The starting design was a helical minibinder of 90 residues, modelled against an FeS cluster biogenesis domain-containing protein from Bacillaceae. It laid its third helix across the target's strands, while its first and second helices reached neighbouring loops. All structures and binding outcomes described here were computed rather than measured.

Target sequence: MTIKIDQNAFKWFEQEFDTPKPFHIRLYPQYAGFGDKNKGYSLAFSLEAPAIAAEQQEIDGITFFVEANDTWFFDETDVELKLSDTSGEIFANYIEHN

Starting binder sequence: SRSELDKILFEEASQEADALADRLQAIVDDDSLSPEEQEALLKAEYARQMDEVKAEYESGASESMFREILQLVFNRLQRALRKLRAKVAQ

The two are predicted to dock like this:
């Protein structure tokens, strides 16, 4: 799996996490309160240092990473973080490996 | 069409998420509440909104649209919690 961050999404993270660079953002699945398996999980973002990162992407002082224990959520997909023009919020586009 | 349904559901969800954000911000700004009371109320408002998200999914949203709606609403809770924690830390 790979992590891709669109330019507008990156700017959103700079503004949302009001902290001096450099910093690390963990991407991880969190159960959002209902649903089975992946349907009930949402992607959470947290300021954390990596412990055992399985994938990471550094852009201009911000490192986005996924821990090895969380790869089950992303198996067979790449994740692209995008900013919705409609809502002004981050969303994830999951791209299936064929 | 499925694409038209998804667009309608997302626009409705986006409006509901904006209203949720306003209610969450009001809780964060309420100085009469303890931080513990504020966190509990933020989570309660989120849980109530998640019942609406579940109903929208059961109404026929595609799985991809459901995941976008779920992410949208969850982001609003996460933002409010981060603001509350930052306020308490100061």
């Amino acid at each position: 799996m790979t992590i891709k961050i669109d330019q507008n999404a990156f700017k959103w993270f700079e503004q949302e996490f009001d902290t001096p660079k450099p910093f690390h953002i963990r991407l991880y699945p969190q159960y959002a309160g209902f649903g089975d398996k992946n349907k009930g999980y949402s992607l959470a973002f947290s300021l954390e240092a990596p412990a055992i990162a399985a994938e990471q992407q550094e852009i201009d002082g911000i490192t986005f990473f996924v821990e090895a224990n969380d790869t089950w959520f992303f198996d067979e997909t790449d994740v692209e973080l995008k900013l919705s023009d409609t809502s002004g919020e981050i969303f994830a586009n999951y791209i299936e490996h064929n | 069409s499925r694409s038209e349904l998804d667009k309608i559901l997302f626009e409705e969800a986006s409006q509901e998420a904006d209203a949720l954000a306003d209610r969450l911000q009001a809780i964060v700004d309420d100085d009469s509440l303890s931080p513990e009371e504020q966190e509990a109320l933020l989570k309660a408002e989120y849980a109530r909104q998640m019942d609406e998200v579940k109903a929208e999914y059961e109404s026929g949203a595609s799985e991809s649209m459901f995941r976008e709606i779920l992410q949208l609403v969850f982001n609003r809770l996460q933002r409010a919690l981060r603001k509350l924690r930052a306020k308490v830390a100061q």

The binder's Met50, Val53, Lys54 and Phe66 gathered around Phe34 in one target loop, and its Phe10 met Thr86 in another. Along the third helix, Phe74 lay against the target's strands, and Arg76, Arg79 and Arg82 formed salt bridges with an acidic region made up of target Glu16 and Glu89.

The first variant carried Leu72Phe, at a third-helix position where leucine rested against target Ser87 and Glu89. The mutation was predicted to leave binding essentially unchanged, and the starting sequence remained the working design. The ring kept both contacts and also reached target Ser84, which suggests that the site had room for more bulk but offered little reward for it.

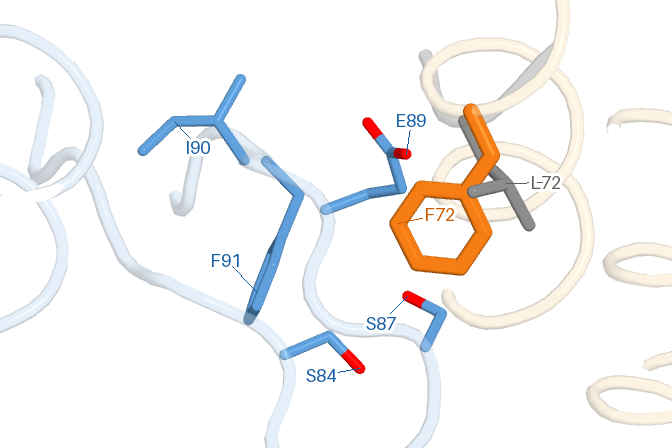
Leu72Phe is shown with target Ser84, Ser87, Glu89, Ile90 and Phe91, with the old side chain gray, the new one orange and the target's residues blue. Dashes in these pictures mark polar contacts in a single prediction; the description keeps to bonds found in a majority of the models.

Gln71Ser shortened the adjacent binder residue, which had hydrogen-bonded to the backbone of target Leu43 and lain against Leu43 and Phe91. On this prediction, the mutation would make binding much stronger, and the variant became the working design. Serine only grazed target Phe34, but the binder shifted. Its Lys54 gained a hydrogen bond to the target's Gly33 backbone, Glu68 one to Ser87, and Arg67 a salt bridge to Asp36, although Asn75 lost its bond to the Ile90 backbone. The long glutamine may have held the helix away from a better overall fit.

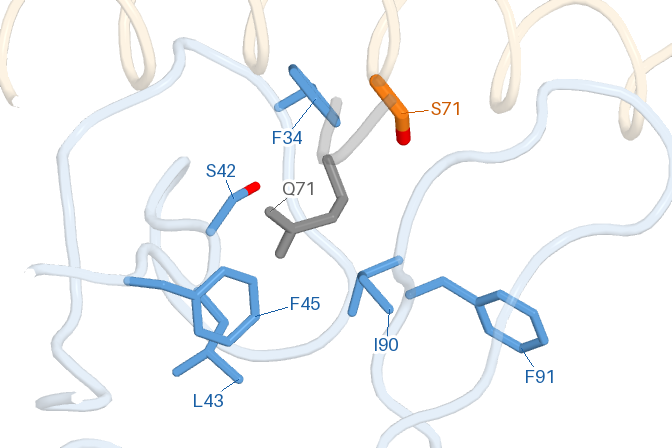
Gln71Ser is shown with target Phe34, Leu43, Ile90 and Phe91.

Arg82Trp replaced a third-helix arginine that formed a salt bridge with target Glu16, touched Phe17 and hydrogen-bonded to the Phe45 backbone. It was computed to be unfavorable for binding and was dropped. Tryptophan kept the backbone bond and spread across target Trp12, Glu16, Phe17 and Phe45. The extra packing apparently did not repay the loss of the charge pair.

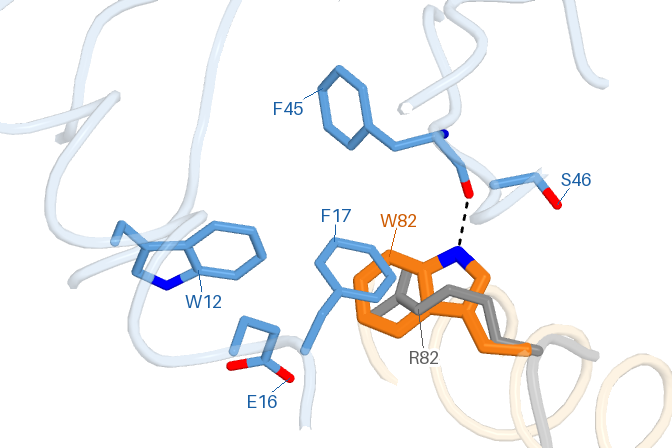
Arg82Trp appears beside target Trp12, Glu16, Phe17 and Phe45.

Phe74Tyr added a hydroxyl to the binder ring that sat among target Gln30, Ala32, Phe34 and Ser42. The change greatly decreased the predicted affinity and was not kept. Tyrosine hydrogen-bonded to target Tyr28 and lay against Gln30 and Ala44, while the binder moved and lost the hydrogen bonds that its Lys54 and Glu68 had gained. Accommodating the hydroxyl probably came at the expense of the wider interface.

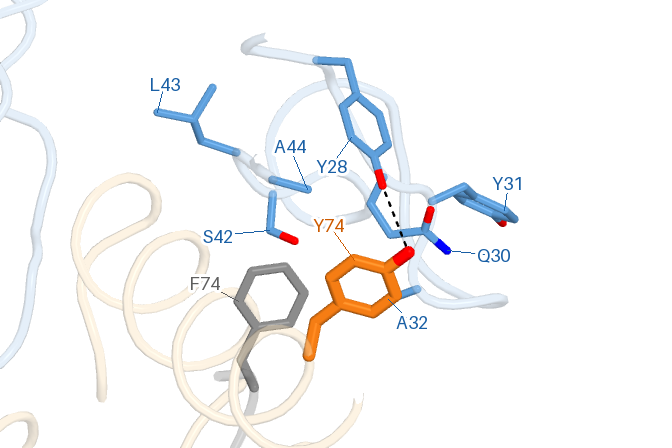
Phe74Tyr is drawn with target Tyr28, Gln30, Ala32, Ser42 and Ala44.

Leu70Pro altered a third-helix residue that leaned on target Phe34. It was expected to weaken binding, so leucine stayed. Proline still touched Phe34, and the contacts did not explain the loss. Strain in the helix is a plausible cause, since proline lacks the amide hydrogen needed for helical hydrogen bonding.

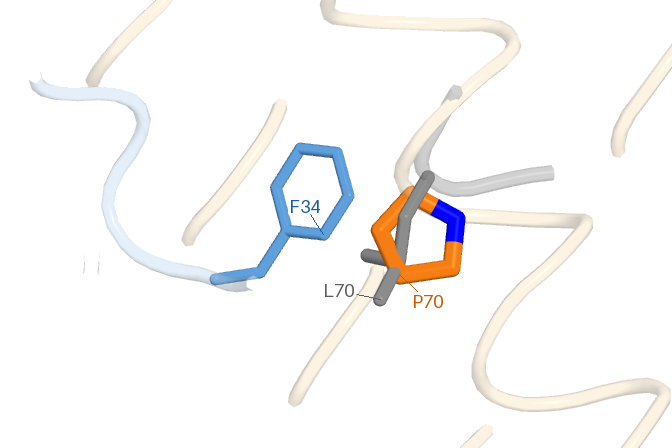
Leu70Pro is shown next to target Phe34.

Gln78Ser shortened a third-helix glutamine that hydrogen-bonded to target Tyr28 and rested on Ala44. As modelled, it would make binding much weaker, and it was set aside. Serine made only a glancing contact with target Phe45, and was presumably too short to reach either former partner.

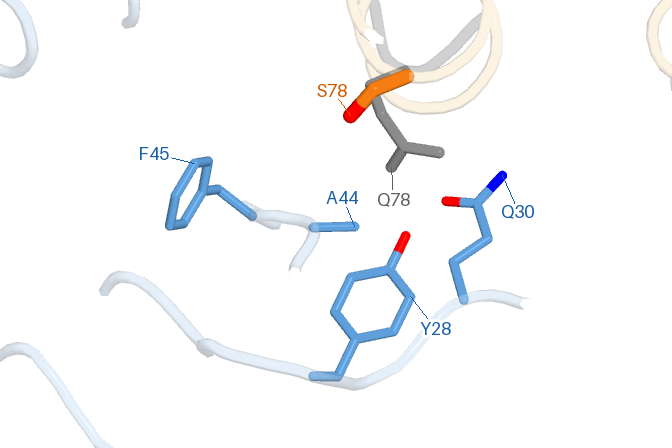
Gln78Ser appears with target Tyr28, Gln30, Ala44 and Phe45.

Asn75Ala removed an amide from the middle of the third helix, where asparagine touched target Glu89 and hydrogen-bonded to it. The mutation was predicted to be favorable for binding and joined Gln71Ser in the working design. Alanine still touched Glu89, but the hydrogen bond disappeared, as did binder Leu72's contact with Glu89 and binder Arg67's salt bridge to target Asp36. These losses do not explain a gain. Alanine's preference for helices, or the smaller cost of shedding water from it, may have contributed.

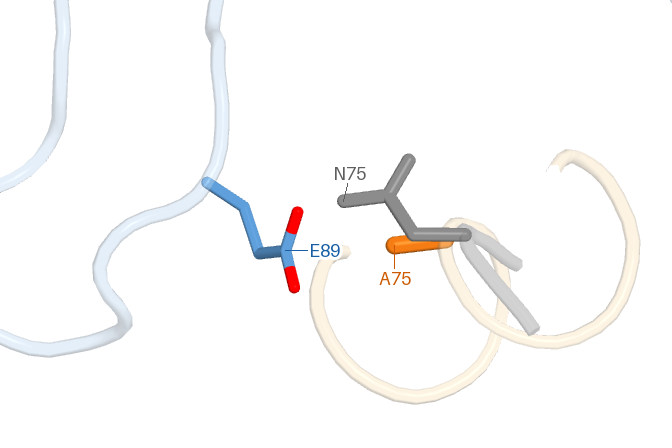
Asn75Ala is drawn beside target Glu89.

Phe74Val put a small branched side chain in place of the binder ring that contacted target Gln30, Ala32, Phe34 and Ser42. The change sharply decreased the computed affinity, and phenylalanine was retained. Valine scarcely reached Ala32 and Ser42, and probably left this junction of strand and loop poorly covered.

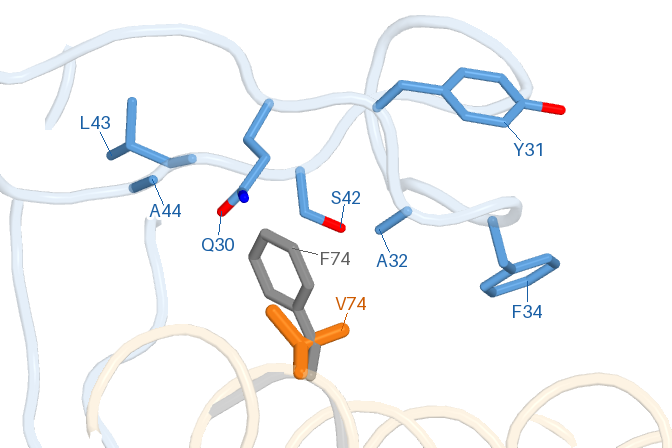
Phe74Val is shown among target Gln30, Ala32, Phe34 and Ser42.

Glu68Lys reversed a charge early in the third helix, where glutamate hydrogen-bonded to target Ser84 and Ser87 and touched Thr86. It was predicted to weaken binding severely and was discarded. The variant could not be placed reliably on the target, so its contacts were unknown. A carboxylate accepts hydrogen bonds from serine hydroxyls whereas a charged lysine cannot, which may account for the result.

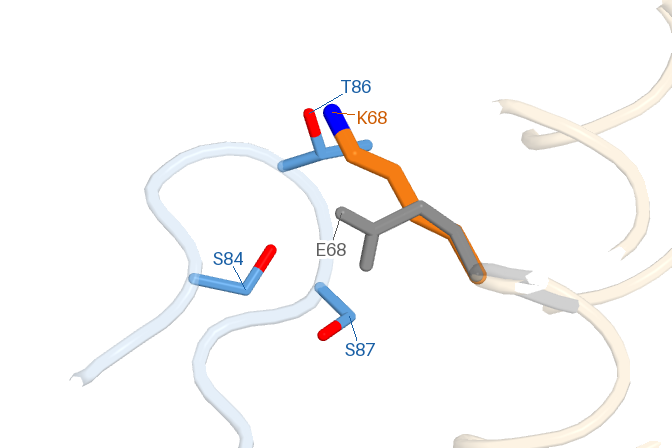
Glu68Lys, laid onto the earlier design's pose, is shown with target Ser84, Thr86 and Ser87.

Gln78Ser was then tried in the working design containing Ala75, where the glutamine rested on target Ala44 without a bond to Tyr28. On this prediction, binding would be about the same, and glutamine stayed. Serine brushed target Ala44 and Phe45. The contrast with the earlier large loss suggests that the cost of shortening this residue depended on whether it was engaging Tyr28.

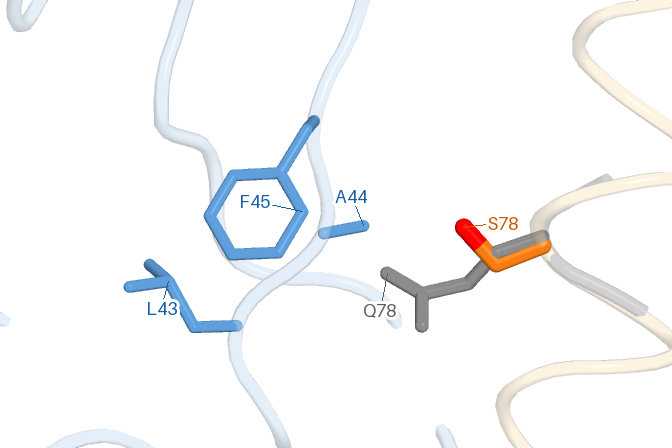
Gln78Ser is drawn with target Leu43, Ala44 and Phe45.

Arg85Phe replaced an arginine near the end of the third helix that hydrogen-bonded to target Tyr28. It was computed to be roughly neutral for binding and was not adopted. Phenylalanine found no consistent partner on the target, so the arginine's bond seems to have been worth little, perhaps because water competes well at the rim of an interface.

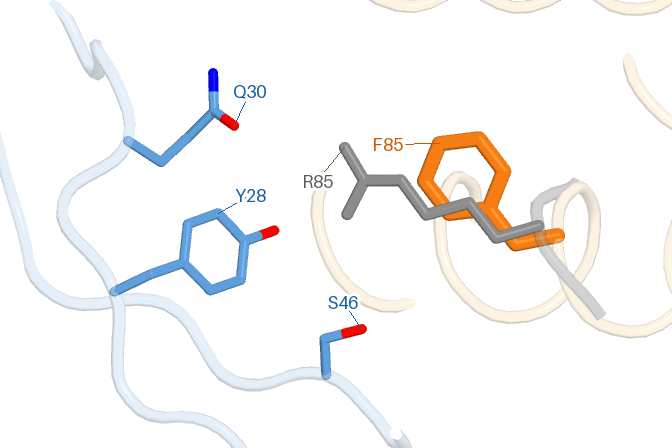
Arg85Phe appears with target Tyr28, Gln30 and Ser46.

Arg67Lys exchanged one positive side chain for another at a binder position that was then only in light contact with target Asp36. The change did not appreciably alter the predicted affinity, and arginine remained. Lysine made no lasting contact with the target, but there had probably been little to lose.

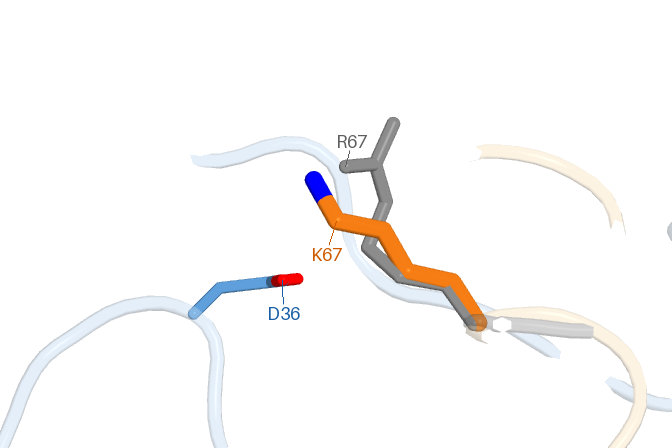
Arg67Lys is shown with target Asp36.

Gln78Ile introduced a branched hydrophobic residue where the binder's glutamine lay against target Ala44. It was expected to weaken binding greatly and was rejected. No dependable binding arrangement emerged for this variant. Since serine had been tolerated in the same working design, isoleucine's shape or lack of polarity was a likelier cause than the mere absence of glutamine.

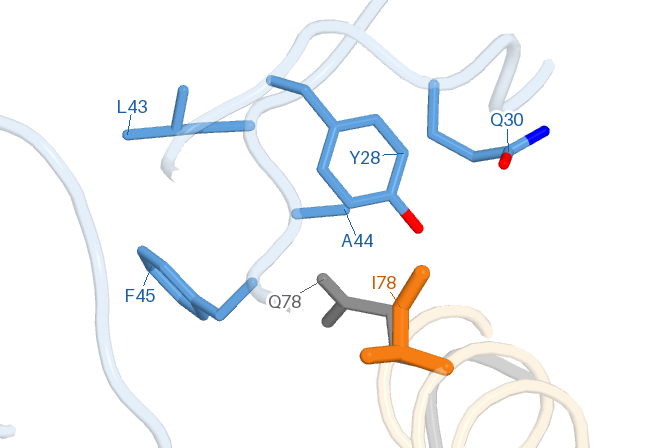
Gln78Ile, superimposed on the earlier design's pose, appears with target Tyr28, Gln30, Leu43, Ala44 and Phe45.

Phe74Ile placed another aliphatic residue at the binder position surrounded by target Gln30, Ala32, Phe34 and Ser42. As modelled, it would make binding weaker, and the working design was unchanged. Isoleucine held only the Ala32 contact, and binder Met50 lost touch with target Phe34, although binder Gln78 gained a hydrogen bond to the target's Leu43 backbone. As with valine, hydrophobicity alone seemed unable to replace a broad, flat ring.

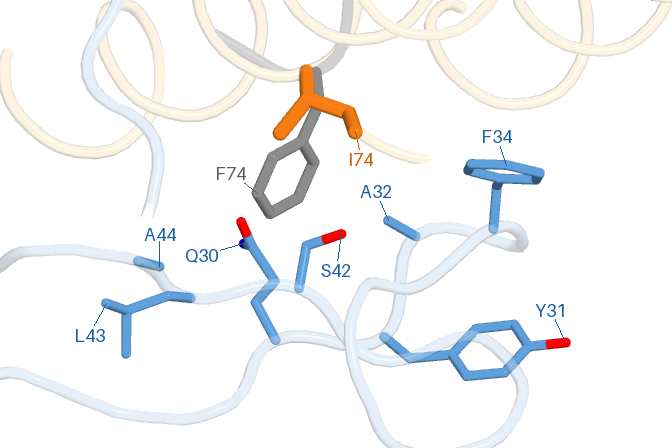
Phe74Ile is drawn among target Gln30, Ala32, Phe34, Ser42 and Leu43.

Ser71Asn lengthened the binder serine that grazed target Phe34. The mutation was predicted to be favorable for binding and entered the working design alongside Ala75. Asparagine hydrogen-bonded to the backbone of target Ile90, while binder Glu68 lost its contact with target Thr86. One methylene shorter than the original glutamine, asparagine may have been able to reach a strand backbone without holding the helix out of place.

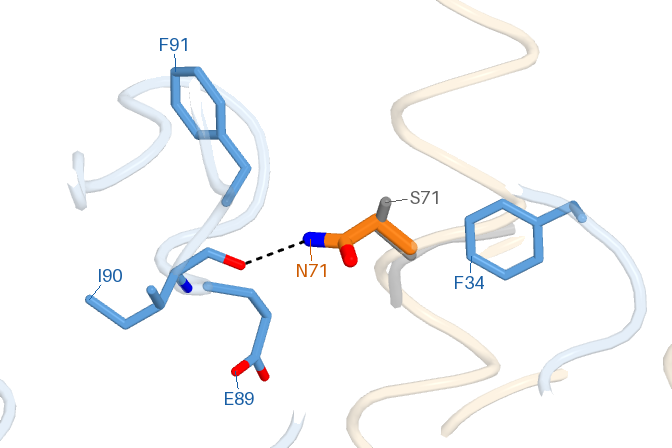
Ser71Asn is shown with target Phe34, Glu89, Ile90 and Phe91.

Glu68Ile put a nonpolar side chain in place of the binder glutamate, which now hydrogen-bonded to target Ser84. The change greatly decreased the computed affinity and was not carried forward. The binder's position on the target became uncertain. Isoleucine's side chain cannot hydrogen-bond, and it was probably a poor match for this hydroxyl-rich patch.

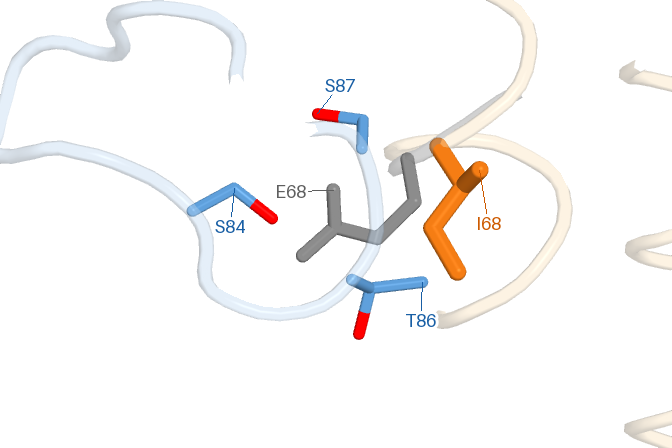
Glu68Ile, laid onto the earlier design's pose, is drawn with target Ser84, Thr86 and Ser87.

Glu68Asn replaced the same partner of target Ser84 with a shorter, neutral amide. It was predicted to weaken binding severely, so glutamate stayed. Once more, the complex could not be modelled with confidence. Taken with the lysine and isoleucine variants, this suggests that the site needed glutamate's reach, its negative charge or both.

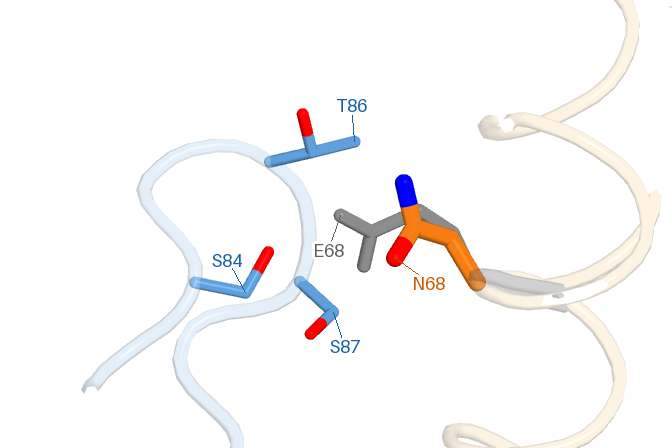
Glu68Asn, superimposed on the earlier design's pose, appears with target Ser84, Thr86 and Ser87.

Arg85His changed the binder arginine that hydrogen-bonded to target Tyr28. On this prediction, binding would be little different, and arginine was kept. Histidine, like phenylalanine before it, made no persistent contact with the target, again implying that this position contributed little.

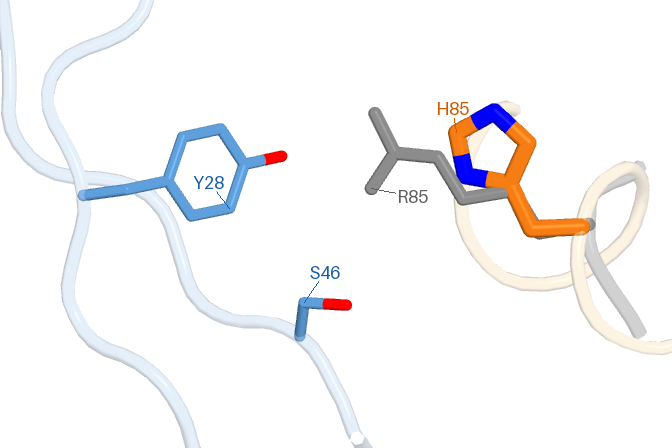
Arg85His is shown with target Tyr28 and Ser46.

The best design overall was Gln71Asn/Asn75Ala relative to the start, with position 71 having passed through serine. Its interface was modelled with confidence, and its predicted binding was far better than that of the starting design.

Final binder sequence: SRSELDKILFEEASQEADALADRLQAIVDDDSLSPEEQEALLKAEYARQMDEVKAEYESGASESMFREILNLVFARLQRALRKLRAKVAQ

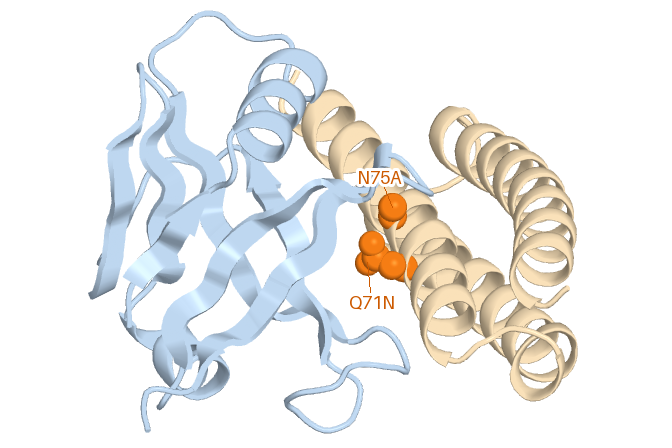
The whole final complex is shown with the target pale blue, the binder pale orange and the side chains changed by Gln71Asn/Asn75Ala as orange spheres.

For this target, the predictions favored an interface carried by the binder's third helix, above all by Phe74 and Glu68. Position 74 called for a plain aromatic ring against target Gln30, Ala32, Phe34 and Ser42, and position 68 for a glutamate beside target Ser84. Arginine was preferred at 82, opposite target Glu16. Glutamine was the safest residue at 78, where in the final complex it touched target Ala44 and again bonded to Tyr28. Compact residues did best in the middle of the helix, with asparagine at 71 reaching the target's Ile90 backbone and alanine at 75 lying against Glu89. Binder positions 67, 72 and 85 tolerated the mutations tried without benefiting from them.

The predictions disfavored tyrosine or branched aliphatic residues at 74, every tested replacement of Glu68, proline at 70, the longer glutamine at 71, isoleucine at 78 and tryptophan at 82. Serine at 78 was a risk that depended on the rest of the design. An added hydrogen bond or a larger contact surface did not by itself improve predicted binding, which seemed to depend more on each side chain fitting its site while leaving the helix well seated.